User: The target is a plasmid maintenance system killer protein from the Parcubacteria group, or possibly one domain of it, and the binder is a 66-residue minibinder.

Target: MEISFKNEKLKKLCEDYHDLSREYGNKQAEKIMQRIRELQAFENLYDASKLPQLKLHPLKGNYSGCFAVNLIQPYRMIFEPLNGAVADYTTITKIKIIEPRTDYH

Starting design: MRRRARRRRLRAAAHVVIQQFMDQFNAIKRRAYARGGPGYKEEIRLVDEIELFILKLFAKILRRLQ

Backbone model:
């Protein structure tokens, strides 16, 4: 999928393993980068949802319209679709990373 | 059907193989980062390129196994 970020600062953070590791620790940084590569590699959200490790699911409340994937527990990565319909994952081909790592509840 | 069961087994095996590759690439990146010095950033960039290529291939294989 086409991957974008909430802002340029977040994009640069997620592109630099050293900076990301300094922010979140080595293991979480590795997982964050792996999830971004996985999401980037699949053509649409439906195909990405087939990776059981992601635990891909839609969010409610303040993040309604967004999705989460698992990192190292209890942390999640949050992103929003930039195109398509939330009810049809095959139509979602562009996403924006909102939270590279958060403890969403 | 035997065909559906075979496809499920192949998908499960593909997931295991992919995670093994990711673990090895992460180990290579950790060593490059810890070593530092000239060329470590290029080594990390090369590993990232290989990683994305393998994941794209895996995505195509999984789609064919659905």
């Amino acid at each position: 999928m086409e991957i974008s970020f909430k802002n340029e600062k977040l994009k640069k953070l997620c592109e630099d393993y050293h900076d990301l590791s300094r922010e979140y620790g080595n293991k979480q940084a590795e997982k964050i980068m792996q999830r971004i590569r996985e999401l980037q590699a699949f053509e649409n959200l439906y195909d990405a949802s087939k990776l059981p490790q992601l635990k891909l699911h839609p969010l409610k409340g303040n993040y309604s319209g967004c999705f989460a994937v698992n990192l190292i527990q209890p942390y999640r990565m949050i992103f929003e679709p930039l195109n398509g319909a939330v009810a049809d994952y095959t139509t979602i081909t562009k996403i924006k990373i909102i939270e590279p790592r958060t403890d969403y509840h | 059907m035997r065909r559906r069961a075979r496809r499920r087994r192949l998908r499960a095996a593909a997931h295991v193989v992919i995670q093994q590759f990711m673990d090895q690439f992460n180990a290579i990146k950790r060593r490059a980062y810890a070593r530092g010095g000239p060329g470590y950033k290029e080594e990390i960039r090369l590993v990232d390129e290989i990683e994305l290529f393998i994941l794209k291939l895996f995505a195509k294989i999984l789609r064919r196994l659905q």

How does the binder sit?

Reply: All structures and effects on binding described here come from prediction, not laboratory measurement. Two binder helices meet a mostly helical site. On the first, Arg30 forms a salt bridge with target Glu30, Met22 touches target Gln34, and Tyr33 rests against target Tyr17 and His18. On the second, Asp48 and Glu51 pair with target Arg37, Ala59 and Leu62 cover target Phe42, and Arg63 pairs with target Glu43 and Asp47.

User: What does R30L do?

Reply: Predicted affinity decreases sharply. Leucine cannot form the salt bridge with target Glu30, and the binder no longer has a reliable modelled placement. The change is dropped.

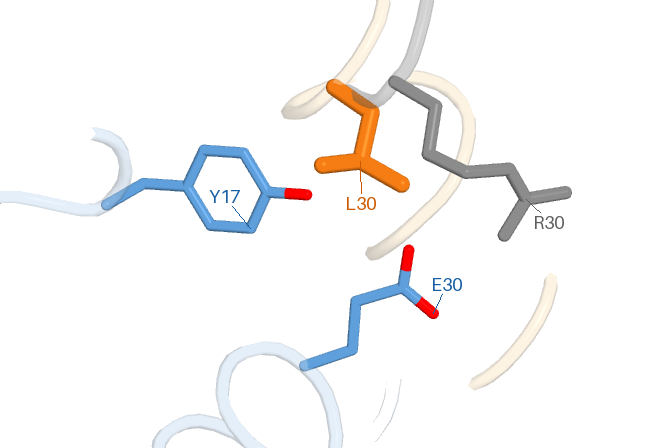
R30L near target Tyr17 and Glu30, with the old side chain gray, the new one orange and target residues blue. Only one of the repeated predictions is pictured each time, with dashes for its possible hydrogen bonds; the text goes by what most predictions agree on, which may be fewer bonds.

User: And Q66E, at the binder's tip?

Reply: The prediction is about level, so Gln66 stays. Glutamine only grazes the target, whereas glutamate hydrogen-bonds to target Tyr46. Its negative charge also lies near target Asp47, possibly cancelling the benefit.

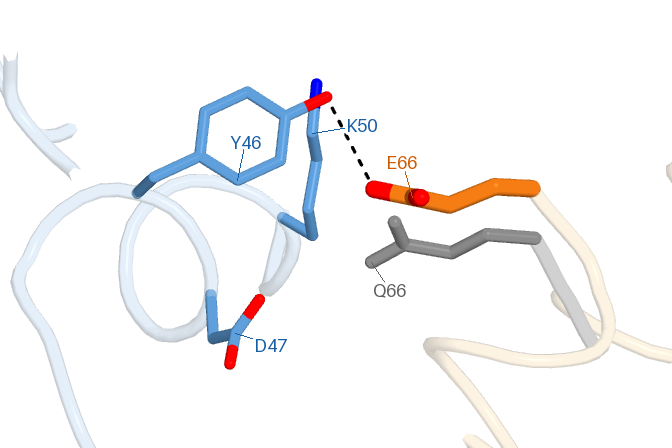
Q66E with target Tyr46, Asp47 and Lys50.

User: What about F58Y, on the second helix?

Reply: It comes out ahead in the prediction and is kept. Phenylalanine has no consistent contact, but tyrosine settles against target Phe42 and Leu51, plausibly a good hydrophobic bed for its ring. Meanwhile, binder Asn26 takes over from Gln19 in hydrogen-bonding to target Gln34.

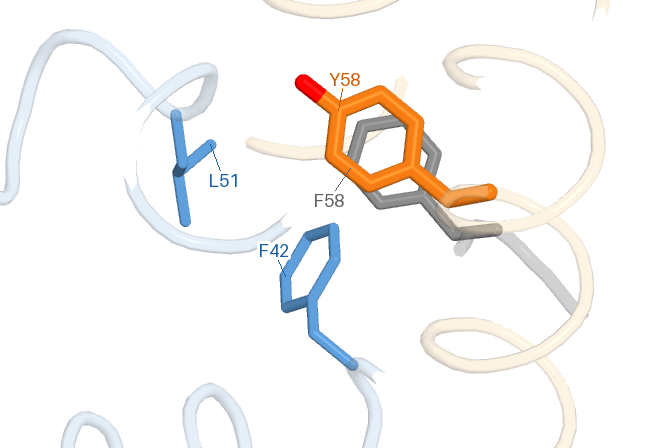
F58Y with target Phe42 and Leu51.

User: How does R30I fare?

Reply: It falls far behind the best design so far in the prediction. Like leucine, isoleucine offers target Glu30 no positive charge, and the binder's placement becomes uncertain. Arg30 remains.

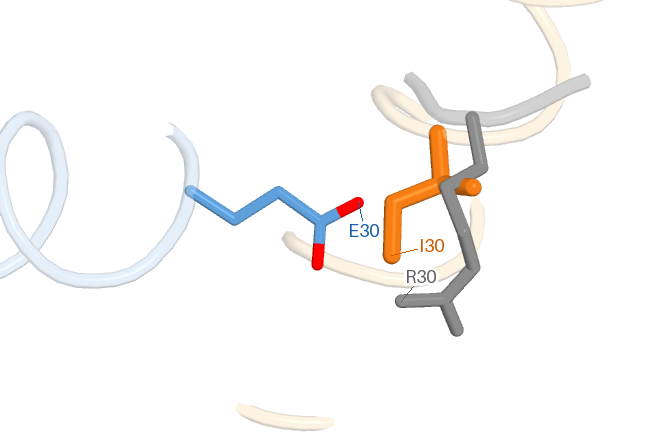
R30I with target Glu30.

User: What happens with Q66S?

Reply: Predicted affinity hardly moves, and the change is not kept. Glutamine here lies against target Lys50, which the shorter serine merely brushes, so that contact seems dispensable.

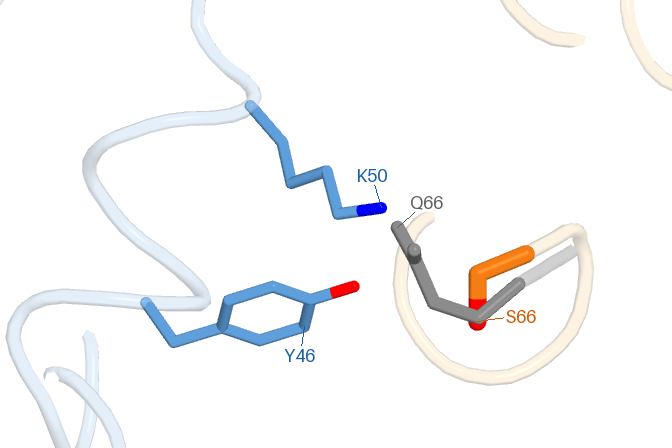
Q66S with target Tyr46 and Lys50.

User: And M22Q, on the first helix?

Reply: This step is computed to be favorable and carries forward. Glutamine keeps methionine's contact with target Gln34 and adds hydrogen bonds to target Glu38 and Gln53. An amide of similar reach probably suits these polar neighbors better than a thioether.

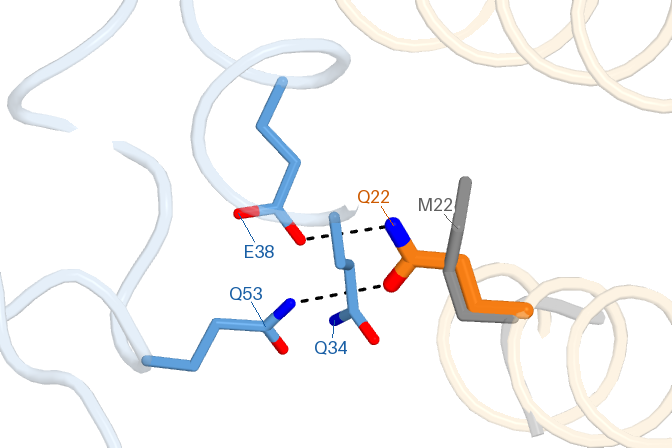
M22Q with target Gln34, Glu38 and Gln53.

User: What does Q66D do?

Reply: It is computed to be roughly neutral, leaving Gln66 in place. Aspartate turns glancing contacts into a salt bridge with target Lys50, but a pairing at a potentially mobile chain end may be worth little.

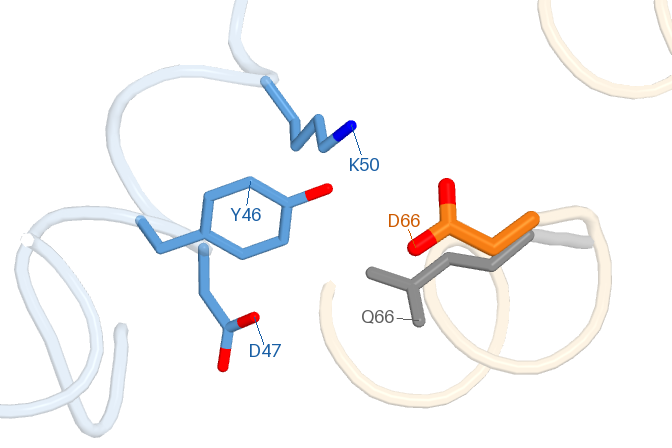
Q66D with target Tyr46, Asp47 and Lys50.

User: What about Y58A+L62D?

Reply: The pair comes out far behind in the prediction and is discarded. Alanine gives up the ring's contacts with target Phe42 and Leu51, while aspartate, like the leucine before it, only skims target Lys50. The missing ring is a plausible cause, but the two effects cannot be separated.

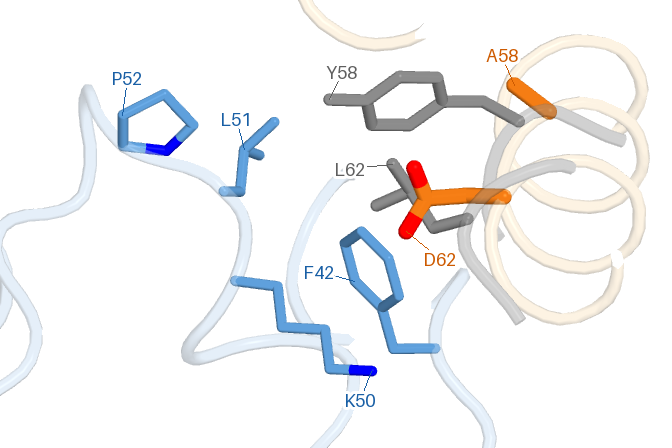
Y58A+L62D with target Phe42, Lys50, Leu51 and Pro52.

User: And Q22N+K56M?

Reply: Predicted affinity decreases greatly, so neither is kept. Asparagine, one carbon shorter than glutamine, loses the hydrogen bonds to target Glu38 and Gln53. Methionine touches target Ala41 just as lysine does. That points toward binder position 22, though this step does not isolate it.

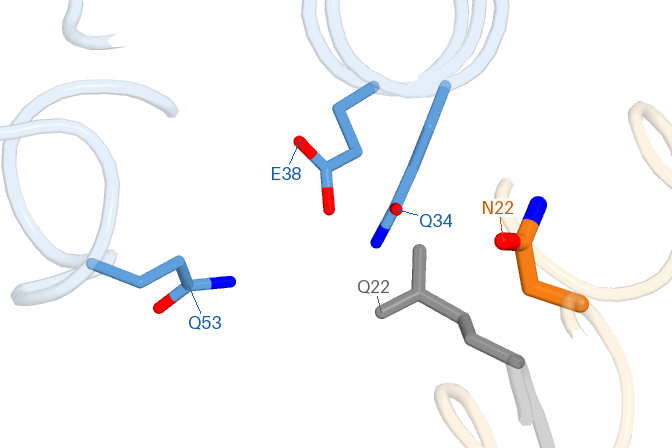
Q22N with target Gln34, Glu38 and Gln53.

User: How does R30Y do?

Reply: It is computed to be strongly unfavorable and is dropped. Tyrosine lies against target Tyr17 and Glu30 but forms no salt bridge. With leucine and isoleucine also predicted to fare badly, arginine's charge seems to be what matters.

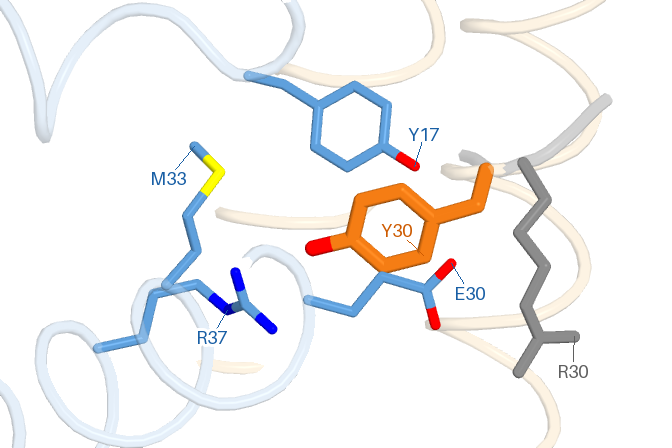
R30Y with target Tyr17, Glu30, Met33 and Arg37.

User: What about K29R?

Reply: Predicted affinity increases, making this the best design so far. Lysine has no lasting contact, whereas arginine lies against target Arg37. Arginines can stack despite their like charges, and binder Asp48 and Glu51 might ease the repulsion, but the contacts do not clearly explain the gain.

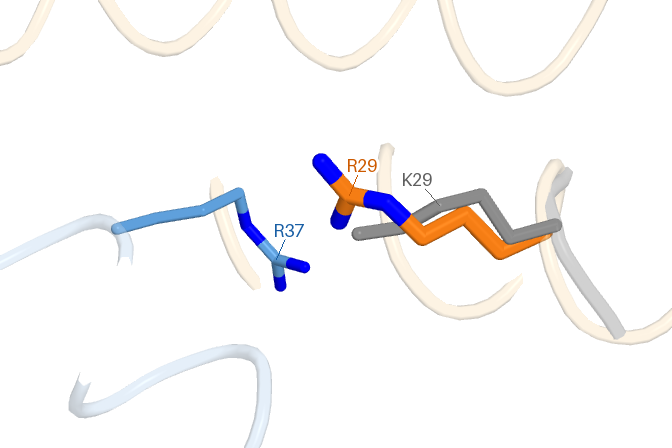
K29R with target Arg37.

User: And R11K?

Reply: The prediction is essentially unchanged, and Arg11 stays. Neither side chain keeps in touch with the target, and the positive charge is preserved.

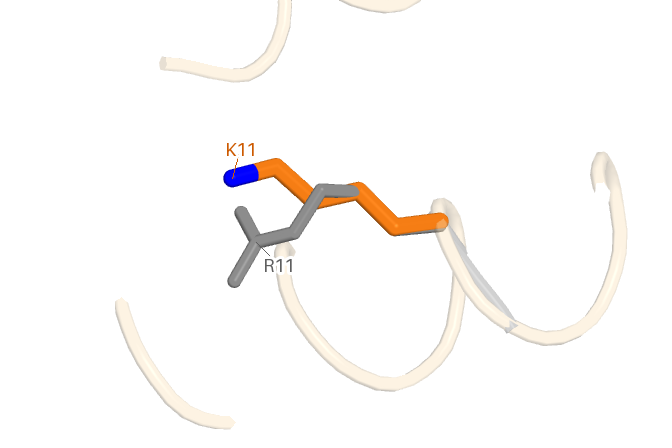
R11K, with no target residue close enough to be drawn.

User: What does Y40E+L62M do?

Reply: Together they come out ahead in the prediction, and both are kept. Glutamate hydrogen-bonds to target His18, which tyrosine scarcely reaches, and flexible methionine makes fuller contact with target Lys50 than leucine does. Further hydrogen bonds link binder Gln22 to target Gln34, and binder Lys56 and Tyr58 to the backbone of target Ala41 and Lys50, respectively. Neither change can take the credit alone.

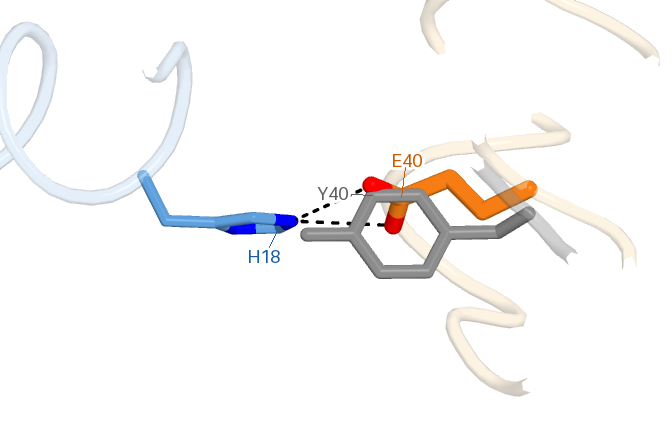
Y40E with target His18.

User: How about I18Y?

Reply: Predicted affinity decreases steeply, so Ile18 remains. Isoleucine only brushes target Leu51. Tyrosine gains a hydrogen bond to target Glu38, but binder His15 and Gln22 both lose theirs to target Gln53, and binder Lys56 loses its backbone bond. The bulky ring may disturb the surrounding network.

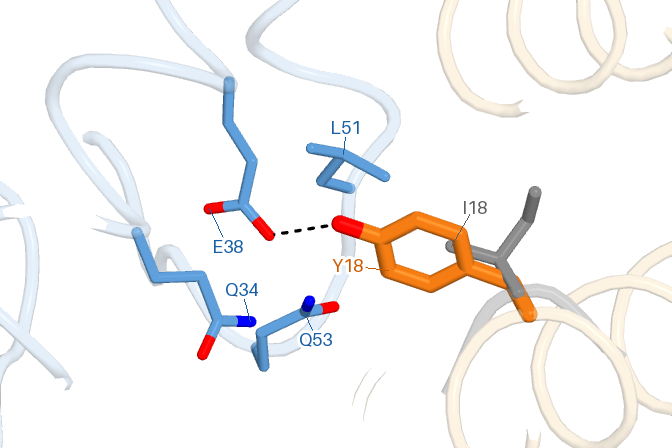
I18Y with target Gln34, Glu38, Leu51 and Gln53.

User: And Y33R?

Reply: It comes out about even in the prediction and is not adopted. Arginine keeps tyrosine's contact with target Tyr17, but both it and binder Glu40 lose touch with target His18. Those His18 contacts therefore seem not to be essential.

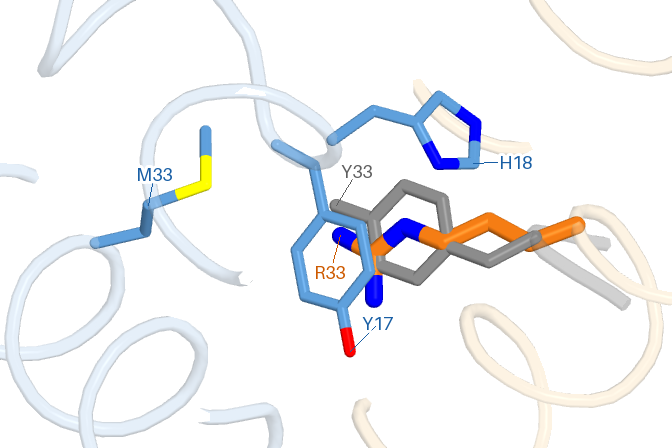
Y33R with target Tyr17, His18 and Met33.

User: What happens with E51K?

Reply: The change is computed to be highly unfavorable and is rejected. Glutamate forms a salt bridge with target Arg37, and with lysine there the model cannot place the binder with confidence. Turning attraction into repulsion is the likely reason.

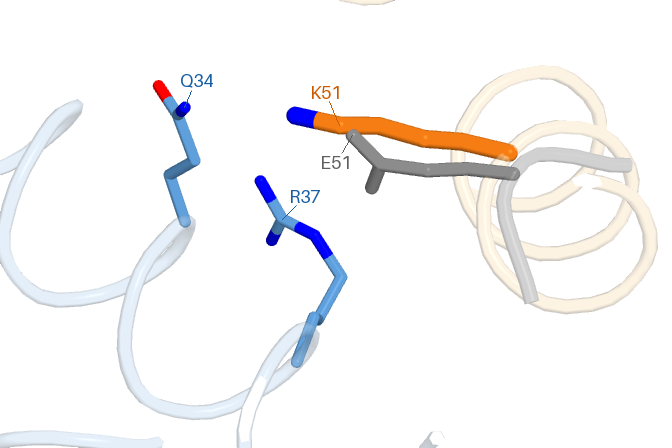
E51K with target Gln34 and Arg37.

User: What about Q22H?

Reply: It lands far behind in the prediction, and Gln22 stays. Histidine touches target Gln34 but loses glutamine's hydrogen bonds to it and to target Glu38 and Gln53. Binder Asn26 also loses its bond to target Gln34. A rigid ring apparently cannot match the amide's reach and geometry.

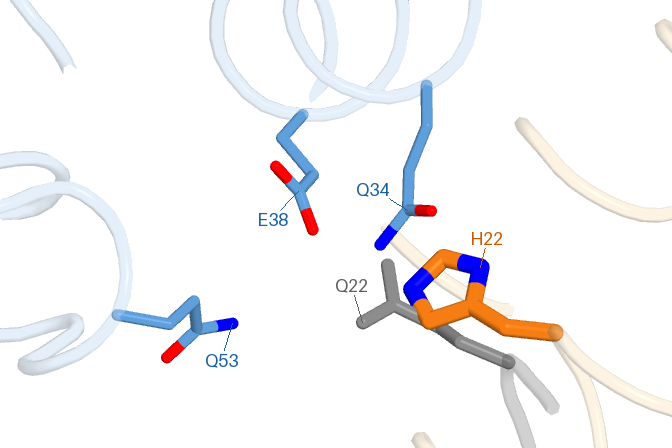
Q22H with target Gln34, Glu38 and Gln53.

User: Which design is best overall?

Reply: The one carrying M22Q+K29R+Y40E+F58Y+L62M. It comes out far ahead of the start in the prediction, with a confidently modelled interface.

Final design: MRRRARRRRLRAAAHVVIQQFQDQFNAIRRRAYARGGPGEKEEIRLVDEIELFILKLYAKIMRRLQ

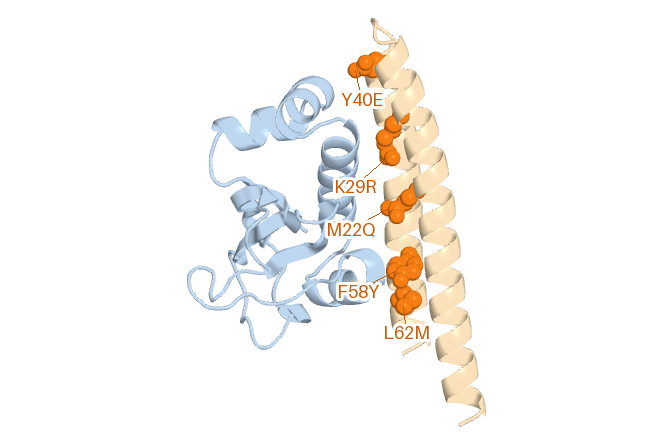
The whole final complex, with the target pale blue, the binder pale orange and side chains that differ from the start as orange spheres.

User: So what does this target want from a binder?

Reply: The predictions favor complementary charges: arginine at binder position 30 facing target Glu30, and glutamate at 51 facing target Arg37. Binder Asp48 and Arg63 also form salt bridges, though no step tests them. Between target Gln34, Glu38 and Gln53, the preference is for a long, flexible amide, supplied by binder Gln22. Against target Phe42 and Leu51, it is for tyrosine at binder position 58.

The binder also does better in the predictions with arginine at 29, for uncertain reasons, and with Glu40 and Met62 as a pair. The changes tried at its positions 11, 33 and 66 make little computed difference.

On the binder, the predictions argue against uncharged hydrophobic or aromatic residues at 30, a positive charge at 51, a bulky ring at 18, and histidine or probably a shorter amide at 22. They also disfavor removing the ring at 58 while adding aspartate at 62. A new hydrogen bond or salt bridge does not by itself ensure higher predicted affinity, especially when it comes at the cost of existing ones.